Nanobody mutations at the surface of a putative quinol monooxygenase

A phenylalanine on a helix is the landmark of this site on a putative quinol monooxygenase from Solirubrobacterales. Near it lie a proline-containing loop and a strand with hydrophobic side chains. The binder is a 114-residue nanobody. Nothing here was measured: every structure and effect comes from a model that predicts structures.

Target sequence: MTPSAQVVVTAIVNVKPEARDEALAALTTGIEGTHGEEGCIAYALHEDTNQPARFVIVEKWATQAALEAHGQADHLKAMFAVVGPLLTEPPTIVFTQPLPVGDEDKSTI

Starting nanobody: QVQLVESGGGLVQAGGSLRLSCAASGSTHGPIREGWYRQAPGKQRELVAAILIFDLLFYADSVKGRFTLSRDNAKNTVYLQMNSLKPEDTAVYYCNVLDMREYWGQGTQVTVSS

Here is the predicted structure of the unmutated complex.
Amino acid sequence: MTPSAQVVVTAIVNVKPEARDEALAALTTGIEGTHGEEGCIAYALHEDTNQPARFVIVEKWATQAALEAHGQADHLKAMFAVVGPLLTEPPTIVFTQPLPVGDEDKSTI
Amino acid sequence: QVQLVESGGGLVQAGGSLRLSCAASGSTHGPIREGWYRQAPGKQRELVAAILIFDLLFYADSVKGRFTLSRDNAKNTVYLQMNSLKPEDTAVYYCNVLDMREYWGQGTQVTVSS
């Protein structure tokens, strides 16, 4: 059986260090909206321990359609309107498919 | 599958202008990022300008106010208008598109003489 529609995304968002708290507030609001979206299994914000204001978001979506709907969401647009001018570079976005190797309990997120 | 073809590079004197074009062939449906990178000899490839989701524009600090990025959706083409060119802008310019996959053009040379 293939749970073939799930998508895992890693996004790296680099913000001007002096704007860290402004960006974090906007990200928080956008993420709260994202957690309410149908098909959002995980959307987890992290910060690079060696580089303040380098945020990493790990996402898991039930289907590609859910991810595409997320790309159209008003709360994401509102978040990006605040965060966009604060970026030092465009976000890095990596779309992945699982390669389930090794221990089953440790090979998926 | 997407193919990207850059054009518009060349030799120009400092203070001059060039317009680069990146024509995409194949099927794309709302790319997450499309834009331009450049690489000078002996240097790392660096971002120049990009159109992000929701049509947000991003410019590297070194080109802000001098370069303008635009899109013609009917021609599936992205343009980089480069004004007030400096010798430091000399590089190979690469078109880049991120959809579910990432695509790169072959590059076009821009040479700015002093």
């Amino acid at each position: 059986m293939t749970p073939s529609a799930q998508v895992v995304v890693t996004a790296i968002v680099n913000v001007k260090p002096e704007a860290r708290d402004e960006a974090l507030a906007a990200l928080t609001t956008g993420i709260e909206g994202t957690h309410g979206e149908e098909g959002c299994i995980a959307y987890a914000l992290h910060e690079d321990t060696n580089q303040p204001a380098r945020f990493v978001i790990v996402e898991k979506w039930a289907t590609q359609a859910a991810l595409e709907a997320h790309g159209q969401a008003d709360h994401l647009k509102a978040m990006f309107a605040v965060v966009g001018p604060l970026l030092t570079e465009p976000p890095t976005i990596v779309f992945t498919q699982p390669l389930p190797v090794g221990d089953e309990d440790k090979s998926t997120i | 599958q997407v193919q990207l073809v850059e054009s518009g590079g060349g030799l120009v004197q400092a203070g001059g202008s060039l317009r680069l074009s990146c024509a995409a062939s194949g099927s794309t449906h709302g790319p997450i990022r499309e834009g331009w990178y450049r690489q000078a000899p002996g240097k790392q490839r660096e971002l120049v300008a990009a159109i992000l989701i929701f049509d947000l524009l991003f410019y590297a600090d070194s080109v802000k106010g001098r370069f303008t990025l635009s899109r013609d959706n009917a021609k599936n083409t992205v343009y980089l208008q480069m004004n007030s060119l400096k010798p430091e802008d000399t590089a190979v310019y690469y078109c880049n598109v991120l959809d579910m996959r990432e695509y790169w053009g072959q590059g076009t040379q821009v040479t700015v003489s002093s």

Numbering runs sequentially along each chain and follows no antibody scheme. At the start, the nanobody's CDR2 residues L52, I53, F54 and L56 surround that phenylalanine, target F80. Nanobody F58 lies along the target loop from L87 to P90, with L52 and framework L47 also against P90. From CDR1 and CDR3, I32 and M100 meet target F95 on the strand. Each mutant is built on and compared with the working design, the best one up to that point.

With R33M in CDR1 and F58T in CDR2, the modelled interface deteriorates sharply. The model cannot place this mutant reliably. Before the change, R33 grazes target P90 and P91, while F58 covers target L87, T88, E89 and P90. A short, branched threonine probably cannot span that loop, though the loss of the arginine may also matter.

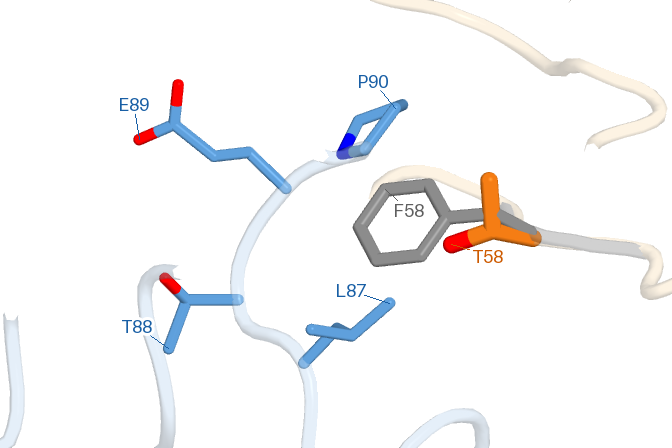
F58T beside target L87, T88, E89 and P90, with the mutant laid onto the earlier design's pose; in close-ups the old side chain is gray, the new one orange and the target's residues blue. Here and below, any dashes link polar atoms that lie close in one sampled model; the discussion ignores those that don't recur across predictions.

I32Q, in CDR1, is predicted to weaken binding greatly. The isoleucine rests against target F95, and with glutamine the model finds no dependable binding mode. As this is the only mutation, the loss belongs to position 32, presumably because a polar amide is a poor partner for the phenyl ring.

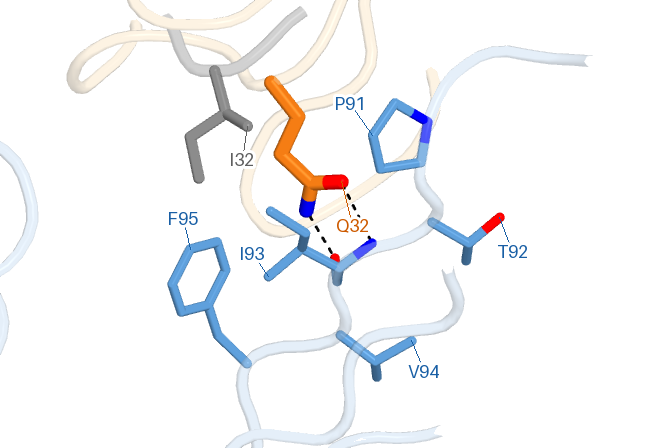
I32Q with target P91, T92, I93, V94 and F95.

The mutant carrying I32V and the CDR2 mutation F54L is much less likely to bind, by the model. Its placement is uncertain, so there are no new contacts to inspect. Both replacements stay hydrophobic but shrink the side chain, one facing target F95 and the other target L76, K77 and F80. Size and shape may therefore matter as well as hydrophobicity, at either position or both.

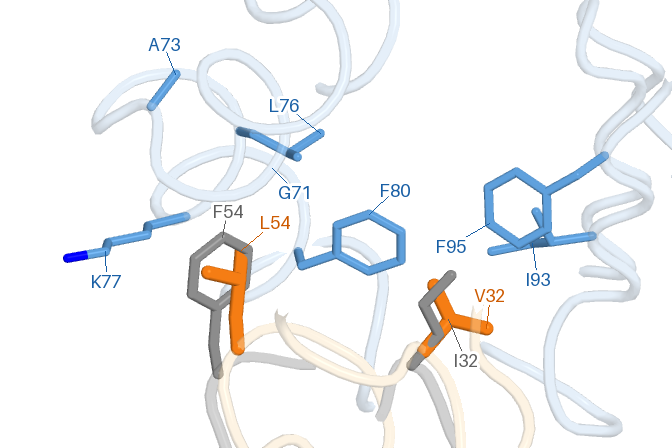
F54L and I32V with target G71, A73, L76, K77, F80, I93 and F95.

L56P, in CDR2, is predicted to be strongly deleterious. Leucine leans on target F80, whereas the proline mutant has no trustworthy modelled position. Proline shortens the side chain's reach, removes a backbone NH and restricts the backbone, so it may disturb the whole CDR2 loop.

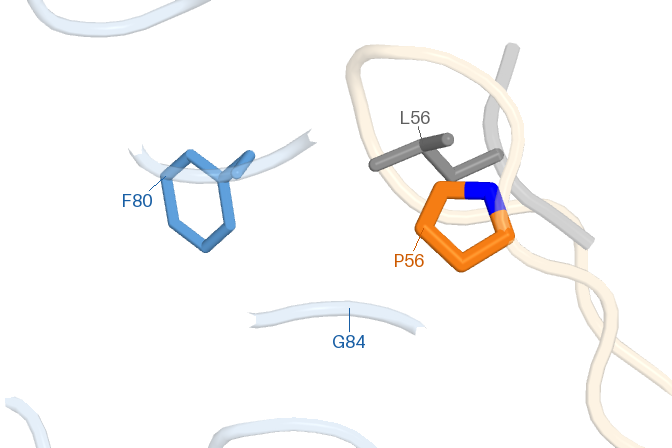
L56P with target F80 and G84.

Combining F54G with M100F in CDR3 is predicted to diminish binding. Glycine gives up the contacts of F54 with target L76, K77 and F80. The new F100 keeps target F95 and also reaches target L67 and E68. That wider contact apparently fails to make up for the missing ring at 54, though the effect of M100F alone is unknown.

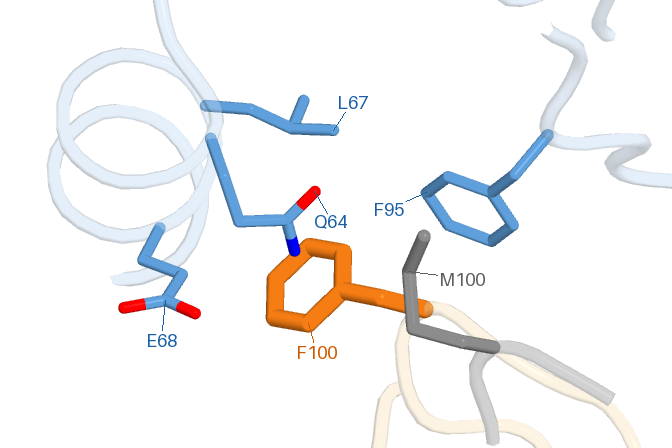
M100F with target Q64, L67, E68 and F95.

A50D and F54S, both in CDR2, are together predicted to weaken binding severely. Serine only skims target F80 and A81, in place of the phenylalanine's firm seat on the helix. A50 has no consistent partner, and D50 merely brushes target P90, while nanobody L52 shifts from target P90 to P91. A lost ring and a charge beside a nonpolar proline are both plausible costs.

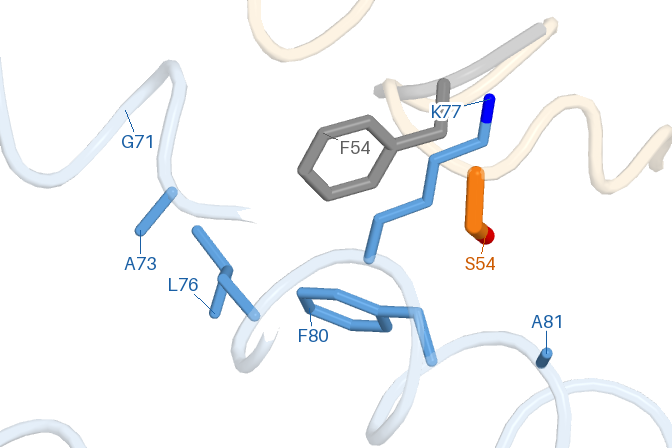
F54S with target G71, A73, L76, K77, F80 and A81.

With I53E and F58M in CDR2, the modelled interface improves. E53 lies against target F80 as the isoleucine did, and M58 follows the same target loop, L87 to P90, as the phenylalanine did. The partners are unchanged, so the contacts do not explain the gain or assign it to either mutation. A long, flexible methionine can evidently stand in for the ring at 58. Both mutations enter the working design.

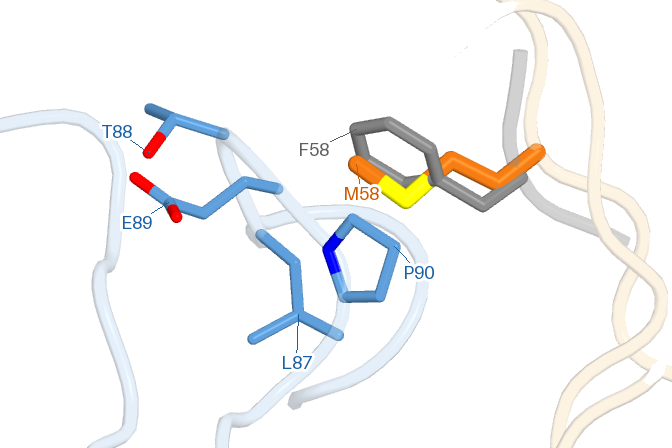
F58M with target L87, T88, E89 and P90.

Pairing L56Y with D99A in CDR3 is predicted to boost binding. In the working design L56 touches target F80 and G84. Tyrosine keeps these, extends to target P85 and forms a hydrogen bond to the G84 backbone. Glycine has no side chain to shield its backbone, which suits a flat ring with a hydroxyl. Nanobody position 99 only grazes target F95 before and after. The new contacts point to the tyrosine, but removing the aspartate's charge may contribute. Both mutations are kept.

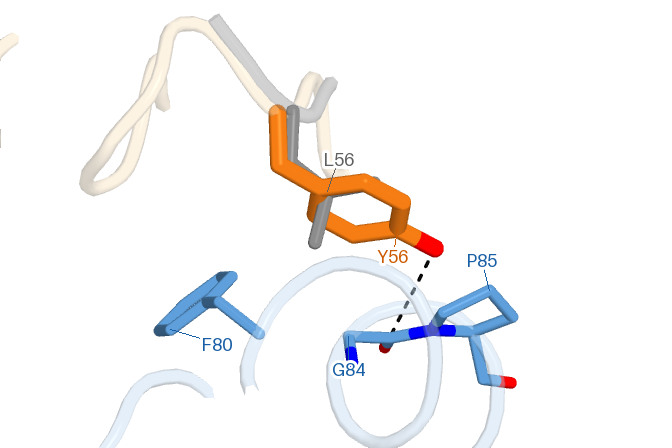
L56Y with target F80, G84 and P85.

E53K with F54H makes the nanobody far less likely to bind, by the model. No reliable complex emerges. The mutant reverses a charge next to target F80 and puts a smaller, more polar ring where F54 meets target L76, K77 and F80. Either change could be responsible.

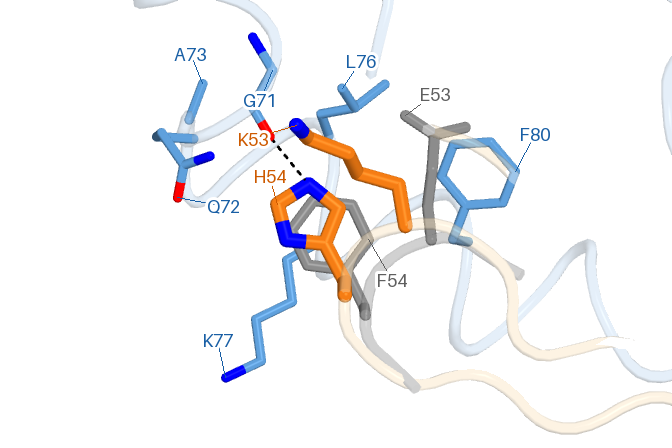
F54H and E53K with target G71, Q72, A73, L76, K77 and F80.

For Y56G together with L98M in CDR3, the predicted effect is highly deleterious. The model again fails to settle on a placement. Glycine removes the side chain that covers target F80, G84 and P85 and bonds to the G84 backbone. Nanobody L98 has only a glancing contact with target I93, so Y56G is the likelier cause, though the pair does not prove it.

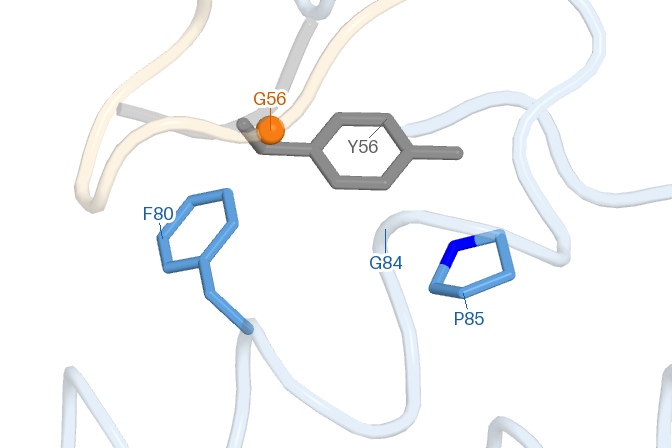
Y56G with target F80, G84 and P85.

Under F54I and Y56H, the modelled interface deteriorates badly. I54 touches target K77 and A81 but leaves L76 and F80. H56 retains target G84, the hydrogen bond and P85, yet also loses F80, as does nanobody L52. Elsewhere I32 leaves target F95, M100 trades target Q64 for E68, and L52 and L98 pick up target P91 and I93 respectively. The hydrogen bond is seemingly not enough once the cluster around F80 comes apart.

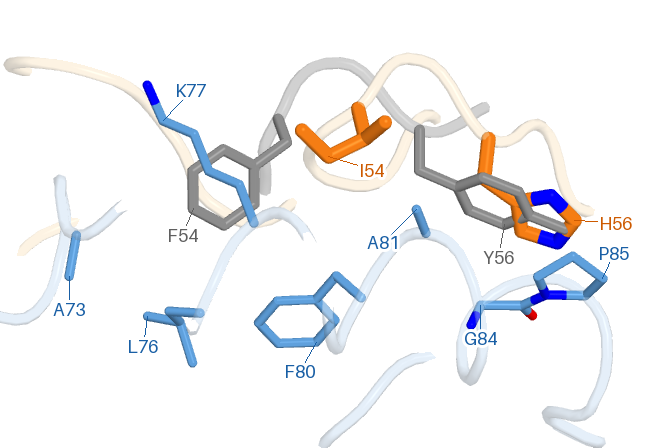
F54I and Y56H with target A73, L76, K77, F80, A81, G84 and P85.

F54D plus L98F is predicted to diminish binding by a wide margin. Aspartate makes no lasting contact, even with target K77 nearby, which suggests that this spot needs nonpolar surface more than an opposite charge. F98 turns a light touch on target I93 into full contact with I93 and F95. Meanwhile Y56 loses its hydrogen bond to target G84, M58 loses target T88 and M100 loses target Q64.

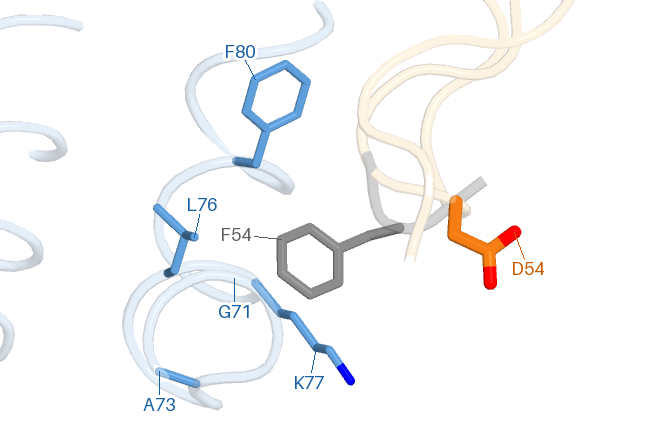
F54D with target G71, A73, L76, K77 and F80.

F54Y is predicted to weaken binding. Tyrosine keeps target L76, K77 and F80 and adds a hydrogen bond to the backbone of target G71, so the contacts alone do not account for the decline. The hydroxyl may pay more to shed water than the bond returns, or it may nudge the ring out of its best position. Even this close relative of phenylalanine is a poorer fit in the model.

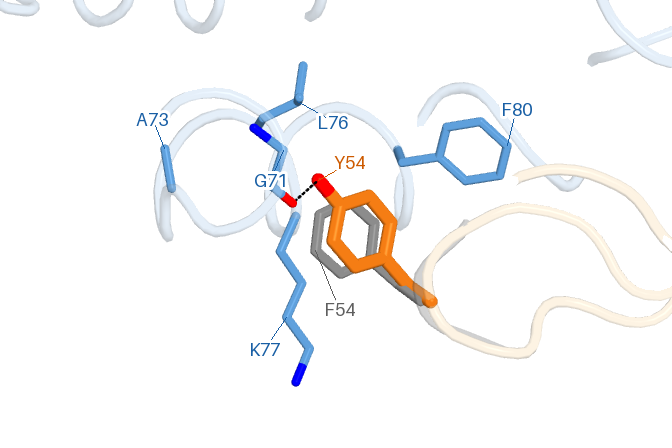
F54Y with target G71, A73, L76, K77 and F80.

A mutant with R33P and Y56W is much less likely to bind, by the model. Its position on the target is unresolved. In the working design R33 lies against target P90 and Y56 spans target F80, G84 and P85. Proline may distort CDR1, and tryptophan is bulkier than tyrosine and lacks its hydroxyl. The two effects cannot be separated.

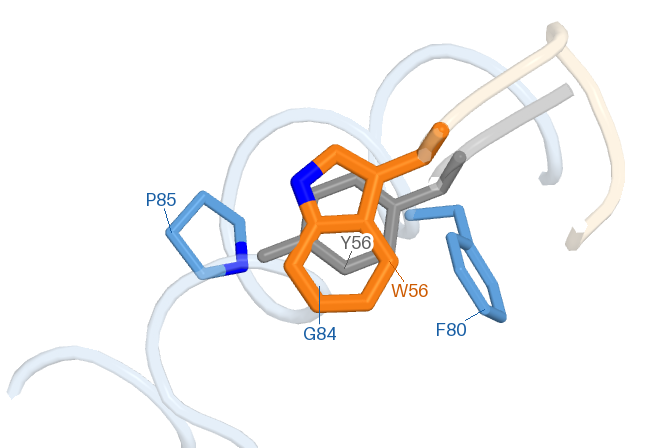
Y56W beside target F80, G84 and P85, with the mutant laid onto the earlier design's pose.

G30L, in CDR1, is predicted to be beneficial. Glycine has no regular contact, whereas leucine settles against target E68, and neighbouring nanobody H29 gains a hydrogen bond to the same glutamate. The leucine probably covers the nonpolar stem of E68 and may steady CDR1 so that the histidine can reach it. G30L joins the working design.

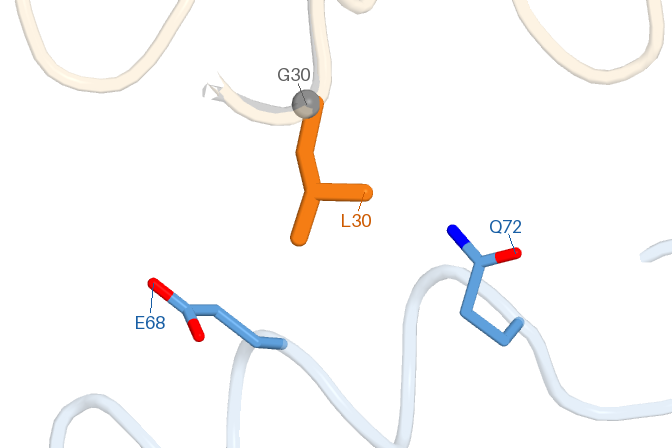
G30L with target E68 and Q72.

With E53K and F54Y, the modelled interface deteriorates greatly. K53 leaves target F80 for G71, and nanobody L52 gains target P91. Y54 again keeps target L76, K77 and F80 and bonds to the G71 backbone. The drop is larger than for F54Y alone, which suggests that the lysine adds a cost, although the working design now also contains G30L.

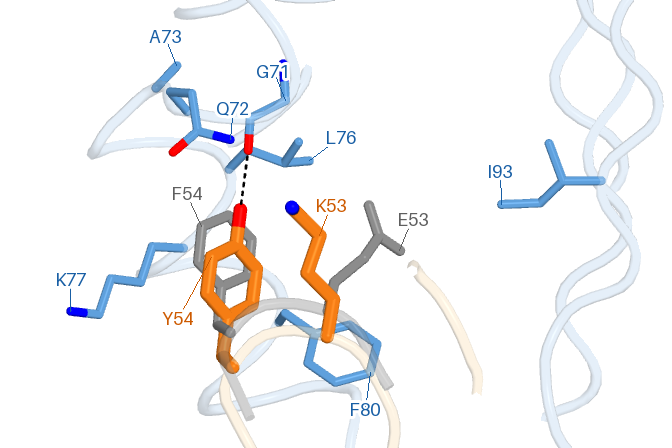
F54Y and E53K with target G71, Q72, A73, L76, K77, F80 and I93.

R33Q alongside E53P is predicted to be deleterious. Q33 exchanges the arginine's contact with target P90 for a hydrogen bond to the P91 backbone, and P53 stays against target F80. Nanobody L52 and L98 gain target P91 and I93 respectively, but L30 loses target E68, I32 loses target I93, and Y56 loses its bond to target G84. These scattered changes suggest a small shift of the whole nanobody, which either mutation could cause.

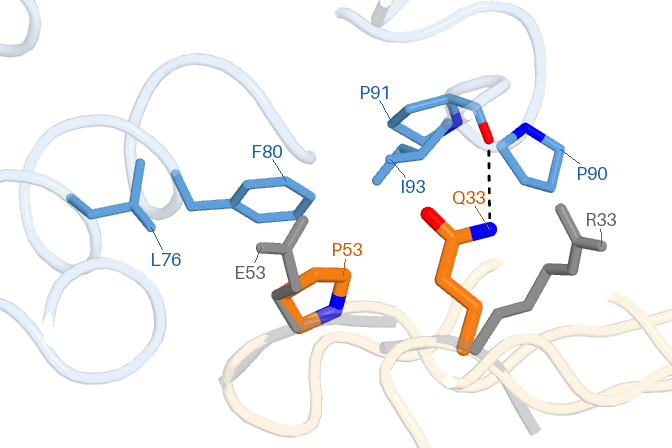
R33Q and E53P with target L76, F80, P90, P91 and I93.

The best design overall carries G30L, I53E, L56Y, F58M and D99A. The model is confident of its interface and predicts it to be far more likely to bind than the starting nanobody.

Final nanobody: QVQLVESGGGLVQAGGSLRLSCAASGSTHLPIREGWYRQAPGKQRELVAAILEFDYLMYADSVKGRFTLSRDNAKNTVYLQMNSLKPEDTAVYYCNVLAMREYWGQGTQVTVSS

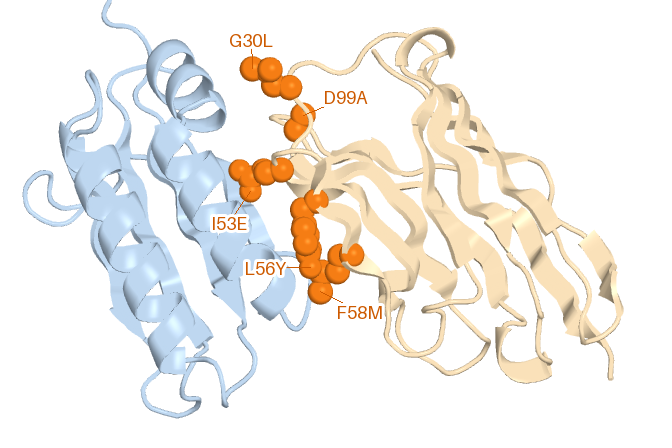
The final complex, with the target pale blue, the nanobody pale orange and the side chains that differ from the start as orange spheres.

The predictions favor a binder that encloses target F80 with CDR2, using L52, E53, F54 and Y56. Position 54 does best as phenylalanine, set against target L76, K77 and F80. Every mutant that replaces it fares worse, although only tyrosine is tested alone. At 56, they favor tyrosine, which covers target F80, G84 and P85 while bonding to the G84 backbone. Along the target loop from L87 to P90, they favor a long nonpolar side chain at 58, with nanobody R33, L47 and L52 around P90. Target F95 is best met by isoleucine at 32, with M100 alongside, and target E68 by leucine at 30 next to H29.

The changes to avoid, by the model, are glutamine at 32, proline at 56 and tyrosine at 54. On the weaker evidence of paired mutations, the same goes for other replacements at 54, lysine at 53, threonine at 58, shrinking or enlarging Y56, and replacing R33. Extra hydrogen bonds or wider CDR3 contacts do not rescue any mutant here that loosens the predicted hold on target F80.